Q: The target is a lipocalin-like domain-containing protein from Flavobacteriaceae, with this sequence: MKKKLILVLFIVFACKNEIPEKNLTFLNGYWEIDQVVFADGSSKQYGVNTSVDFIKIENKKGFRKKAQPKLDGTFTASNDTDIIEITDNNGQFLVNFTNNSNSGIVNQRTEVLVTLTENEYTVRNLDGITYYYKRFEPINIQK

The starting design is a 75-residue minibinder: EEFLMAPYENEKKGYSGFIEKSRDYLRIVFFKNGEIVFKRKFAPDDPEAKEALREFAEEHDVPLEDLLEVYDKVQ

Predicted complex (target, then binder):
Amino acid sequence: MKKKLILVLFIVFACKNEIPEKNLTFLNGYWEIDQVVFADGSSKQYGVNTSVDFIKIENKKGFRKKAQPKLDGTFTASNDTDIIEITDNNGQFLVNFTNNSNSGIVNQRTEVLVTLTENEYTVRNLDGITYYYKRFEPINIQK
Amino acid sequence: EEFLMAPYENEKKGYSGFIEKSRDYLRIVFFKNGEIVFKRKFAPDDPEAKEALREFAEEHDVPLEDLLEVYDKVQ
Repeated sequence: MKKKLILVLFIVFACKNEIPEKNLTFLNGYWEIDQVVFADGSSKQYGVNTSVDFIKIENKKGFRKKAQPKLDGTFTASNDTDIIEITDNNGQFLVNFTNNSNSGIVNQRTEVLVTLTENEYTVRNLDGITYYYKRFEPINIQK
Repeated sequence: EEFLMAPYENEKKGYSGFIEKSRDYLRIVFFKNGEIVFKRKFAPDDPEAKEALREFAEEHDVPLEDLLEVYDKVQ
């Protein structure tokens, strides 16, 4: 009960209240991790990453594929795929992931979508860890 | 195990997905409007993979050359 009240307060006072549903298309494309802020307030900053996330969402459903760009413009990856379903929980978008790993073990997790622009997004998991992502521009895909 | 992967998109028709290939298999996974509409594994050099892409292009009215381009990227 009090958690919902705090969340509503943030929505009312933030410059970015609710993320409009139409803006969910900004999730599409490639992303790299920029920063992780842990629940105790400590953080890890990332520079040049070896891994990016490719996200494709339509109608609040889709996938995320974690991939490693190569210098020749192709990607390597595992056969893991995150299946995405976005749900609305009391004015917040939840990004729900289902992953069937190589071993066949099904993993499910949920992240709260905190901010979303064309070039940045932020999610928070249930352990209070906040992930800041920035847009990655793949060189060969745009041509 | 490590795969070579290439993404596929046709935004106007709502298709997306990827083709991935390793020594052991090639897998094609396509989505329409966020839901899987094609998911199949093939032997790495199985000619049935390209035939499946031809059938997909005809059934879903998407350009075959775009599908073959993705296929070629994982060879």

Where do they meet?

A: Mostly on the target's strands. The binder's first strand pairs with the backbone of target Phe75 and Ala77, while its other strands face target Phe63, Lys65 and Ile83. Target Lys56, Glu58, Lys61 and Asn79 add polar groups to the site. All structures and outcomes here are computed, not measured.

Q: Tell me if F3V compromises binding, with the starting design as the reference.

A: It doesn't; it strengthens predicted binding. Phe3, in the binder's first strand, lies against target Ser78 and Asn79. Val3 keeps the backbone hydrogen bond to target Ala77 and rests against Ala77 and Asn79. Binder Glu20 stops leaning on Asn79, but binder Glu1 gains a backbone bond to it. Valine favors strands, which may help the pairing extend. This variant becomes the reference.

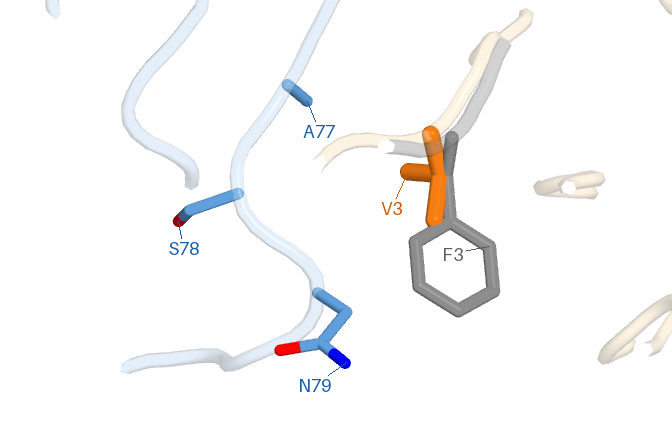
F3V near target Ala77, Ser78 and Asn79, with the old side chain gray, the new one orange and target residues blue. Throughout, dashed lines are the polar contacts of just the one model drawn; the discussion ignores those that don't recur across predictions.

Q: Does E20Q make the binder bind the target better?

A: No, it is predicted to bind worse. Glu20, in the binder's second strand, forms a salt bridge with target Lys65. Neutral Gln20 hydrogen-bonds to Lys65 and target Asn79 instead, and the binder's Val3 and Arg27 alter their contacts with Asn79. The new bonds apparently don't make up for the lost charge pairing, so Glu20 stays.

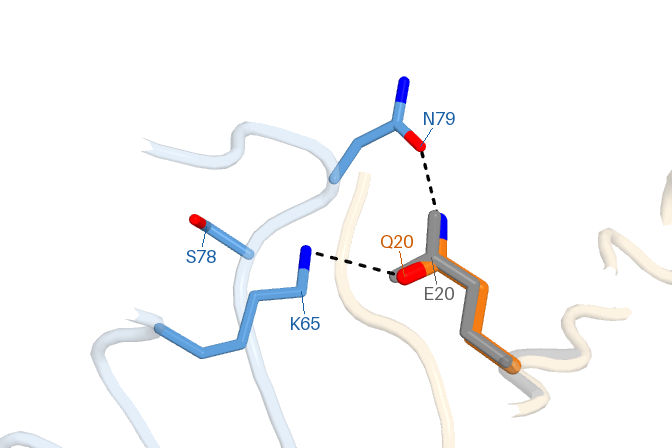
E20Q with target Lys65, Ser78 and Asn79.

Q: Is G34Y an upgrade?

A: No, a large predicted downgrade. Gly34 sits in a binder loop, just grazing target Glu58, Lys61 and Gly62. With tyrosine there, the complex cannot be placed reliably, so there are no new contacts to interpret. The ring may be too large, or the loop may need backbone angles that suit glycine.

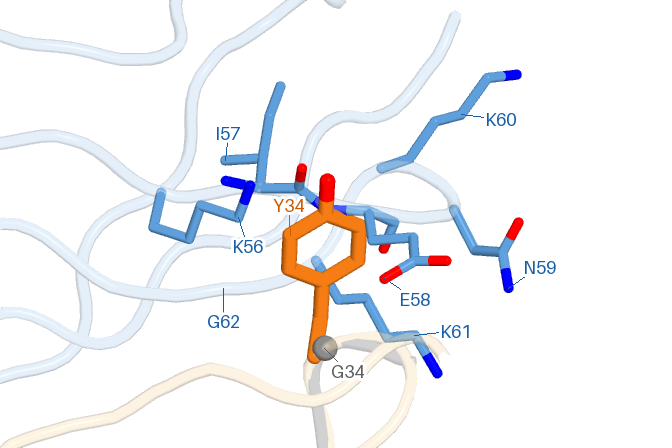
G34Y laid onto the reference pose, with the target stretch from Lys56 to Gly62.

Q: Does V3G improve complementarity at the interface?

A: No, modelled binding worsens sharply. Gly3 retains the backbone bond to target Ala77 but loses valine's side-chain contact with Ala77 and Asn79. Binder Leu4 now meets target Lys70, and binder Tyr25 leans on Asn79, without rescuing it. Valine beats both phenylalanine and glycine, suggesting that this position wants a compact side chain that steadies the strand.

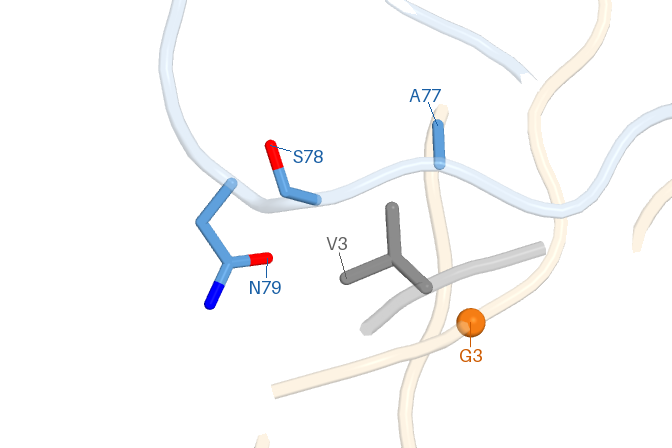
V3G with target Ala77, Ser78 and Asn79.

Q: Tell me if M5Q with I36L compromises binding.

A: Yes, predicted binding is badly compromised. In the reference, binder Met5 bonds to the backbone of target Phe75 and nestles against that residue, while Ile36, in the binder's fourth strand, only brushes target Ile83. The variant has no dependable binding arrangement. A polar glutamine beside the aromatic ring is a plausible cause, but leucine could also disturb the binder's sheet, and the effects can't be separated.

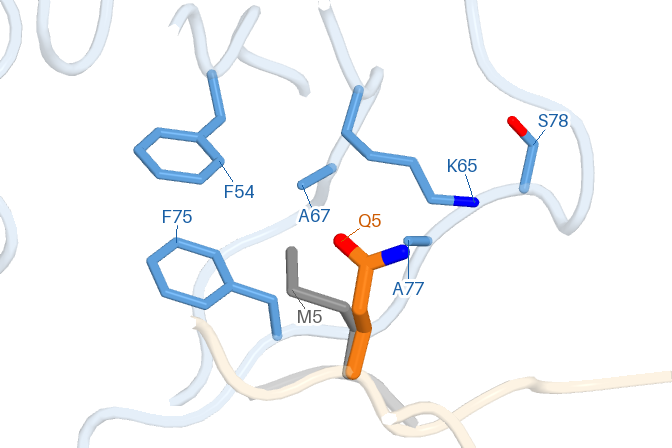
M5Q laid onto the reference pose, with target residues including Phe54, Lys65, Phe75 and Ala77.

Q: Quick question: does L4P make it bind better?

A: No, it is expected to bind far worse. Binder Leu4 makes only glancing contact with target Lys70, Thr74 and Phe75, and Pro4 is similarly marginal at Phe75 and Thr76. Its neighbors shift, though: binder Glu1 loses its backbone bond to target Asn79, Val3 leaves target Ala77, and Glu2 moves from target Thr76 to Gln68 and Ala77. Proline has a constrained backbone and no amide hydrogen, so it probably distorts the pairing strand.

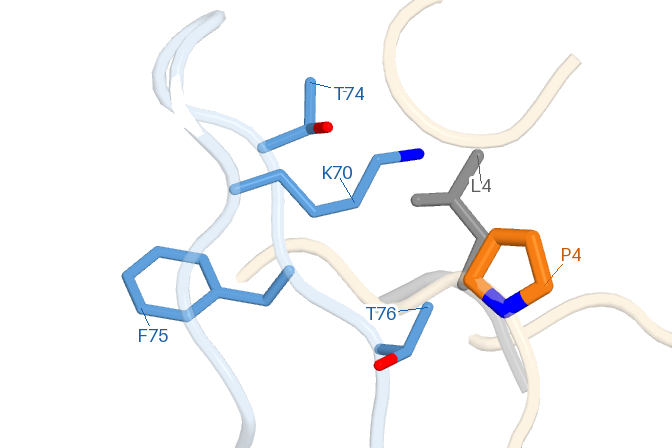
L4P with target Lys70, Thr74, Phe75 and Thr76.

Q: Is E1D plus E2K an upgrade?

A: No, more of a predicted sidegrade. At the binder's N-terminus, Asp1 makes the same backbone bond to target Asn79 as Glu1, and Lys2 lies against target Thr76 as Glu2 does. Neither contact requires a particular charge, which may explain the tolerance. Neither substitution is carried forward.

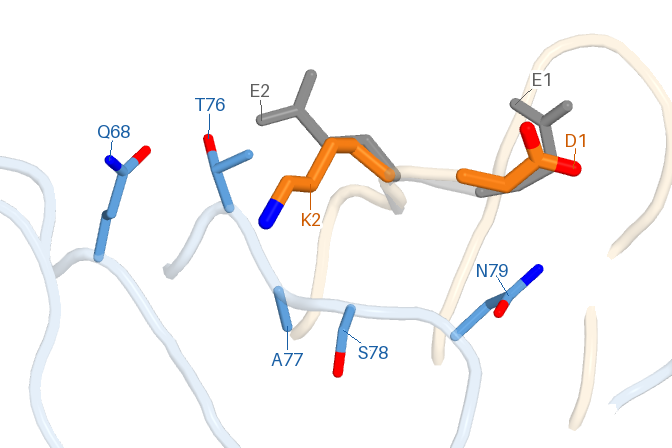
E1D and E2K with target Gln68 and Thr76 through Asn79.

Q: Does E35D improve the fit to the target?

A: No, computed binding is essentially unchanged. Glu35, in the binder's fourth strand, both lies along target Lys61 and forms a salt bridge with it. The shorter Asp35 keeps only the salt bridge, suggesting that charge matters more here than length. The reference keeps Glu35.

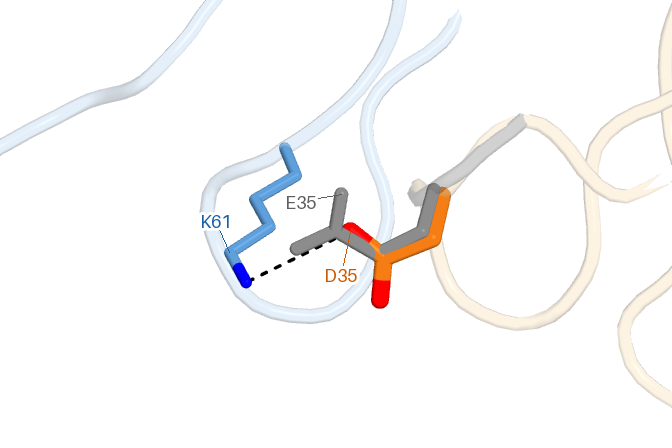
E35D with target Lys61.

Q: Tell me if F31Y with K73M compromises binding.

A: Yes, predicted binding is weaker. Tyr31, in the binder's third strand, sits against target Phe63 and Ile83 just as Phe31 does. Met73, in the binder's second helix, meets target Thr74 just as Lys73 does. The contacts therefore don't explain the decline. A hydroxyl might be unwelcome on that hydrophobic patch, but neither substitution is tested alone.

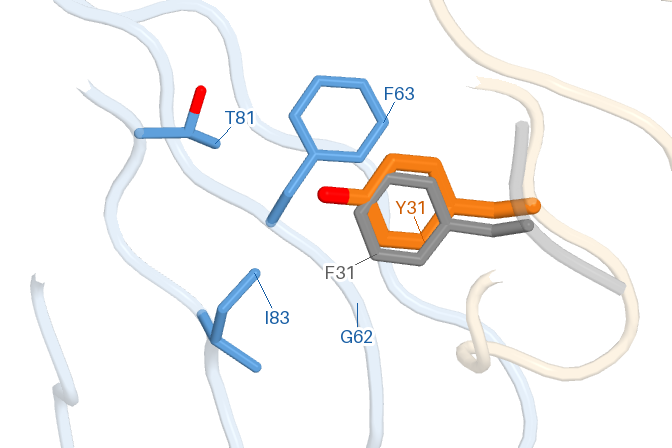
F31Y with target Gly62, Phe63, Thr81 and Ile83.

Q: Does G17V make the binder bind better?

A: No, it binds much worse in the prediction. Gly17, in the binder's second strand, has only faint contact with target Phe63, and the valine variant yields no trustworthy docked structure. A branched side chain may crowd the interface or the binder's own fold. Sparse contact evidently doesn't guarantee spare room.

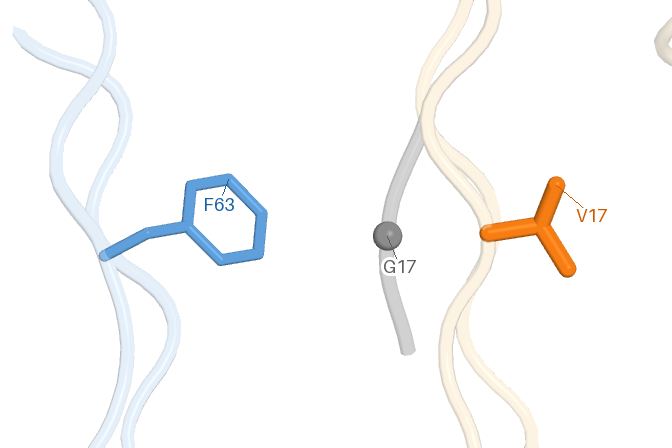
G17V laid onto the reference pose, with target Phe63.

Q: Is E35W an upgrade?

A: No, a steep computed downgrade. Binder Trp35 still lies against target Lys61 but cannot form glutamate's salt bridge, and binder Arg27 loses its hydrogen bond to the backbone of target Asn79. Since aspartate is tolerated, this position probably wants an acid, though tryptophan's bulk may also hurt.

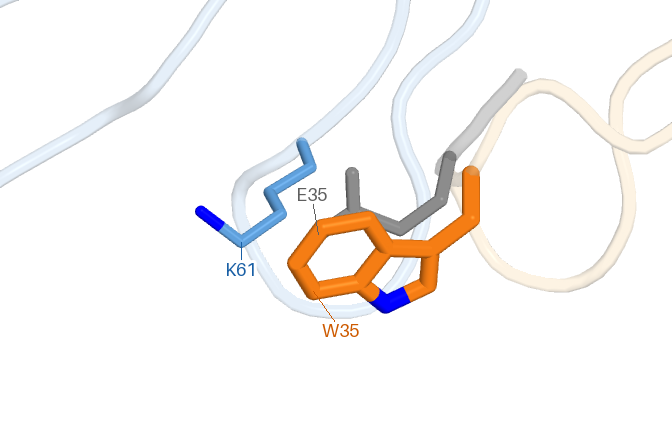
E35W with target Lys61.

Q: Does E9K improve complementarity?

A: No, predicted binding worsens greatly. Glu9, in the binder's first strand, rests against target Lys56 and forms a salt bridge with it. Lys9 holds no persistent contact with the target. The likely reason is that the substitution turns an attraction into repulsion between positive charges.

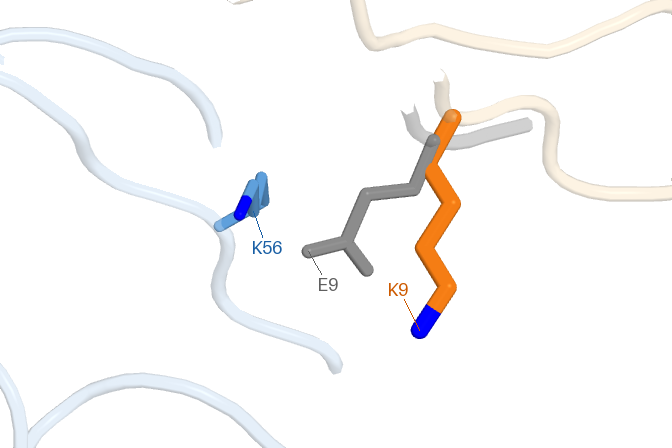
E9K with target Lys56.

Q: Tell me if P7I compromises binding.

A: It doesn't; modelled binding gets stronger. Binder Pro7 contacts target Phe54 and Phe75. Ile7 retains only Phe54, while binder Glu2 gains a hydrogen bond to target Thr76. Local contacts alone don't account for the gain. Isoleucine may regularize the first strand while still offering a hydrophobic surface to the ring. This variant is the new reference.

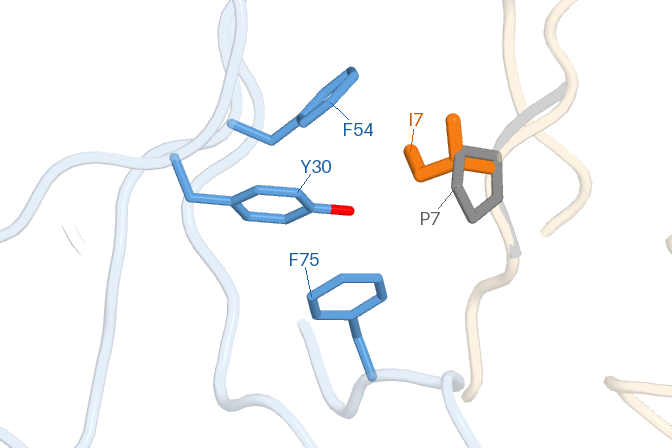
P7I with target Tyr30, Phe54 and Phe75.

Q: Quick question: does E11T with G14R make it bind better?

A: Yes, predicted binding goes up. In a binder loop, Thr11 replaces Glu11's salt bridge to target Lys56 with a hydrogen bond. In the second strand, Gly14 hardly reaches target Glu58, whereas Arg14 lies against it. Binder Asn33 also gains contact with target Asn59. A positive side chain beside Glu58 makes chemical sense, but neither substitution can take the credit alone. Both enter the reference.

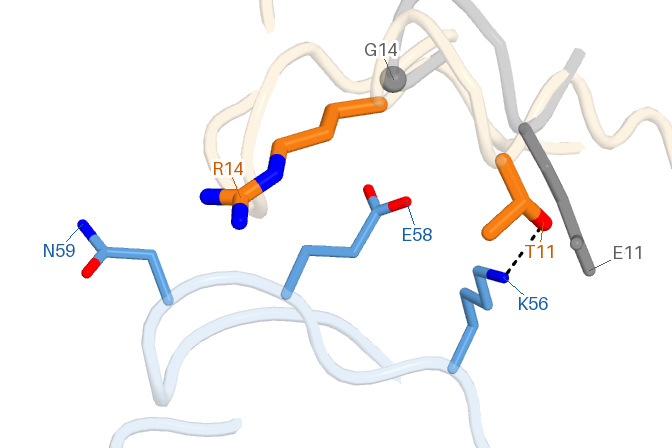
E11T and G14R with target Lys56, Glu58 and Asn59.

Q: Is N33Q an upgrade?

A: No, a predicted downgrade. Asn33, in a binder loop, fits against target Asn59, while the longer Gln33 only skims Glu58 and Asn59. Binder Arg14 gains a salt bridge to Glu58, but binder Thr11 loses its bond to target Lys56. The shorter amide seems to seat this region better, so Asn33 stays.

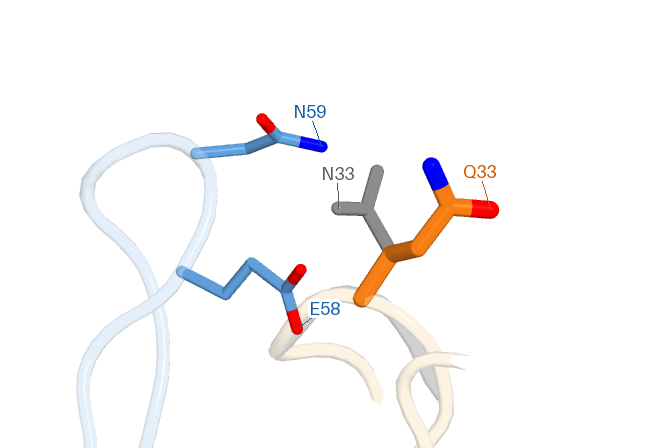
N33Q with target Glu58 and Asn59.

Q: Does Y25S with R27S improve complementarity?

A: No, expected binding is about the same. In the binder's third strand, Tyr25 hydrogen-bonds to target Asn79, and Arg27 bonds to that residue's backbone. Neither serine keeps a lasting target contact, though binder Glu1 gains a hydrogen bond to Asn79. The original bonds may contribute little, or the new one may compensate. The reference is unchanged.

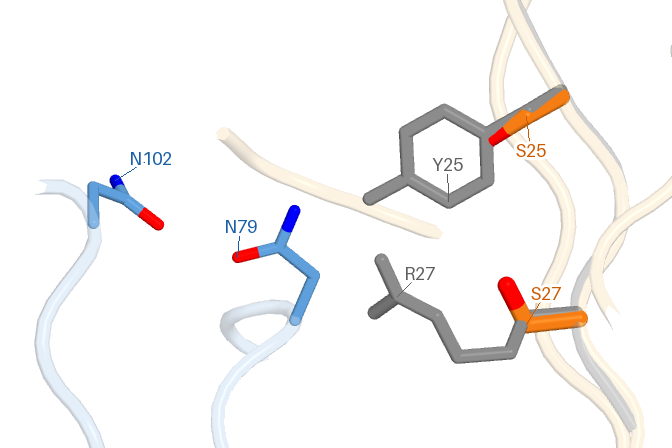
Y25S and R27S with target Asn79 and Asn102.

Q: Which design comes out best overall?

A: The one carrying F3V, P7I, E11T and G14R: EEVLMAIYENTKKRYSGFIEKSRDYLRIVFFKNGEIVFKRKFAPDDPEAKEALREFAEEHDVPLEDLLEVYDKVQ

Its predicted binding is far better than the starting design's, and its interface is modelled with confidence.

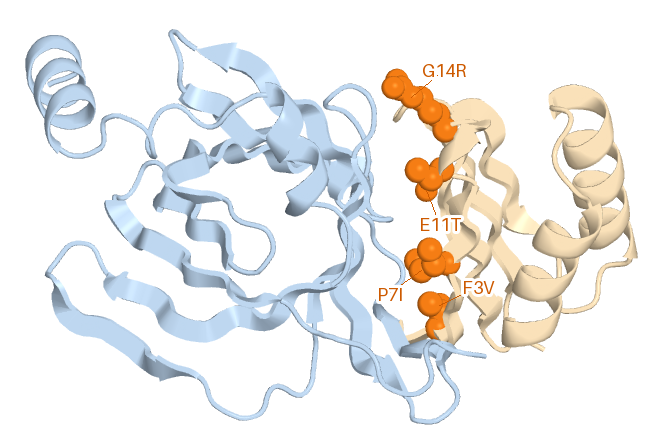
The whole final complex, with the target pale blue, the binder pale orange and side chains that differ from the start as orange spheres.

Q: What does this target want from a binder?

A: The predictions favor a regular first strand, with binder positions 1, 3 and 5 pairing with the backbone of target Asn79, Ala77 and Phe75. Compact valine suits position 3, and isoleucine suits position 7, against target Phe54. The best design also keeps binder Met5 against target Phe75, and binder Phe18 and Phe31 against target Phe63, although none is tested in isolation.

They also favor acids facing the target's lysines: binder Glu9 for Lys56, Glu20 for Lys65, and glutamate or aspartate at 35 for Lys61. Binder Thr11 and Arg14 are favored as a pair, as is Asn33 beside target Asn59. Binder positions 1 and 2, and 25 and 27, tolerate the paired changes tried.

The predictions argue against removing those acids, putting glycine at 3 or proline at 4, and adding bulk at binder Gly17 or Gly34, the latter of which bonds to the backbone of target Gly62 in the best design.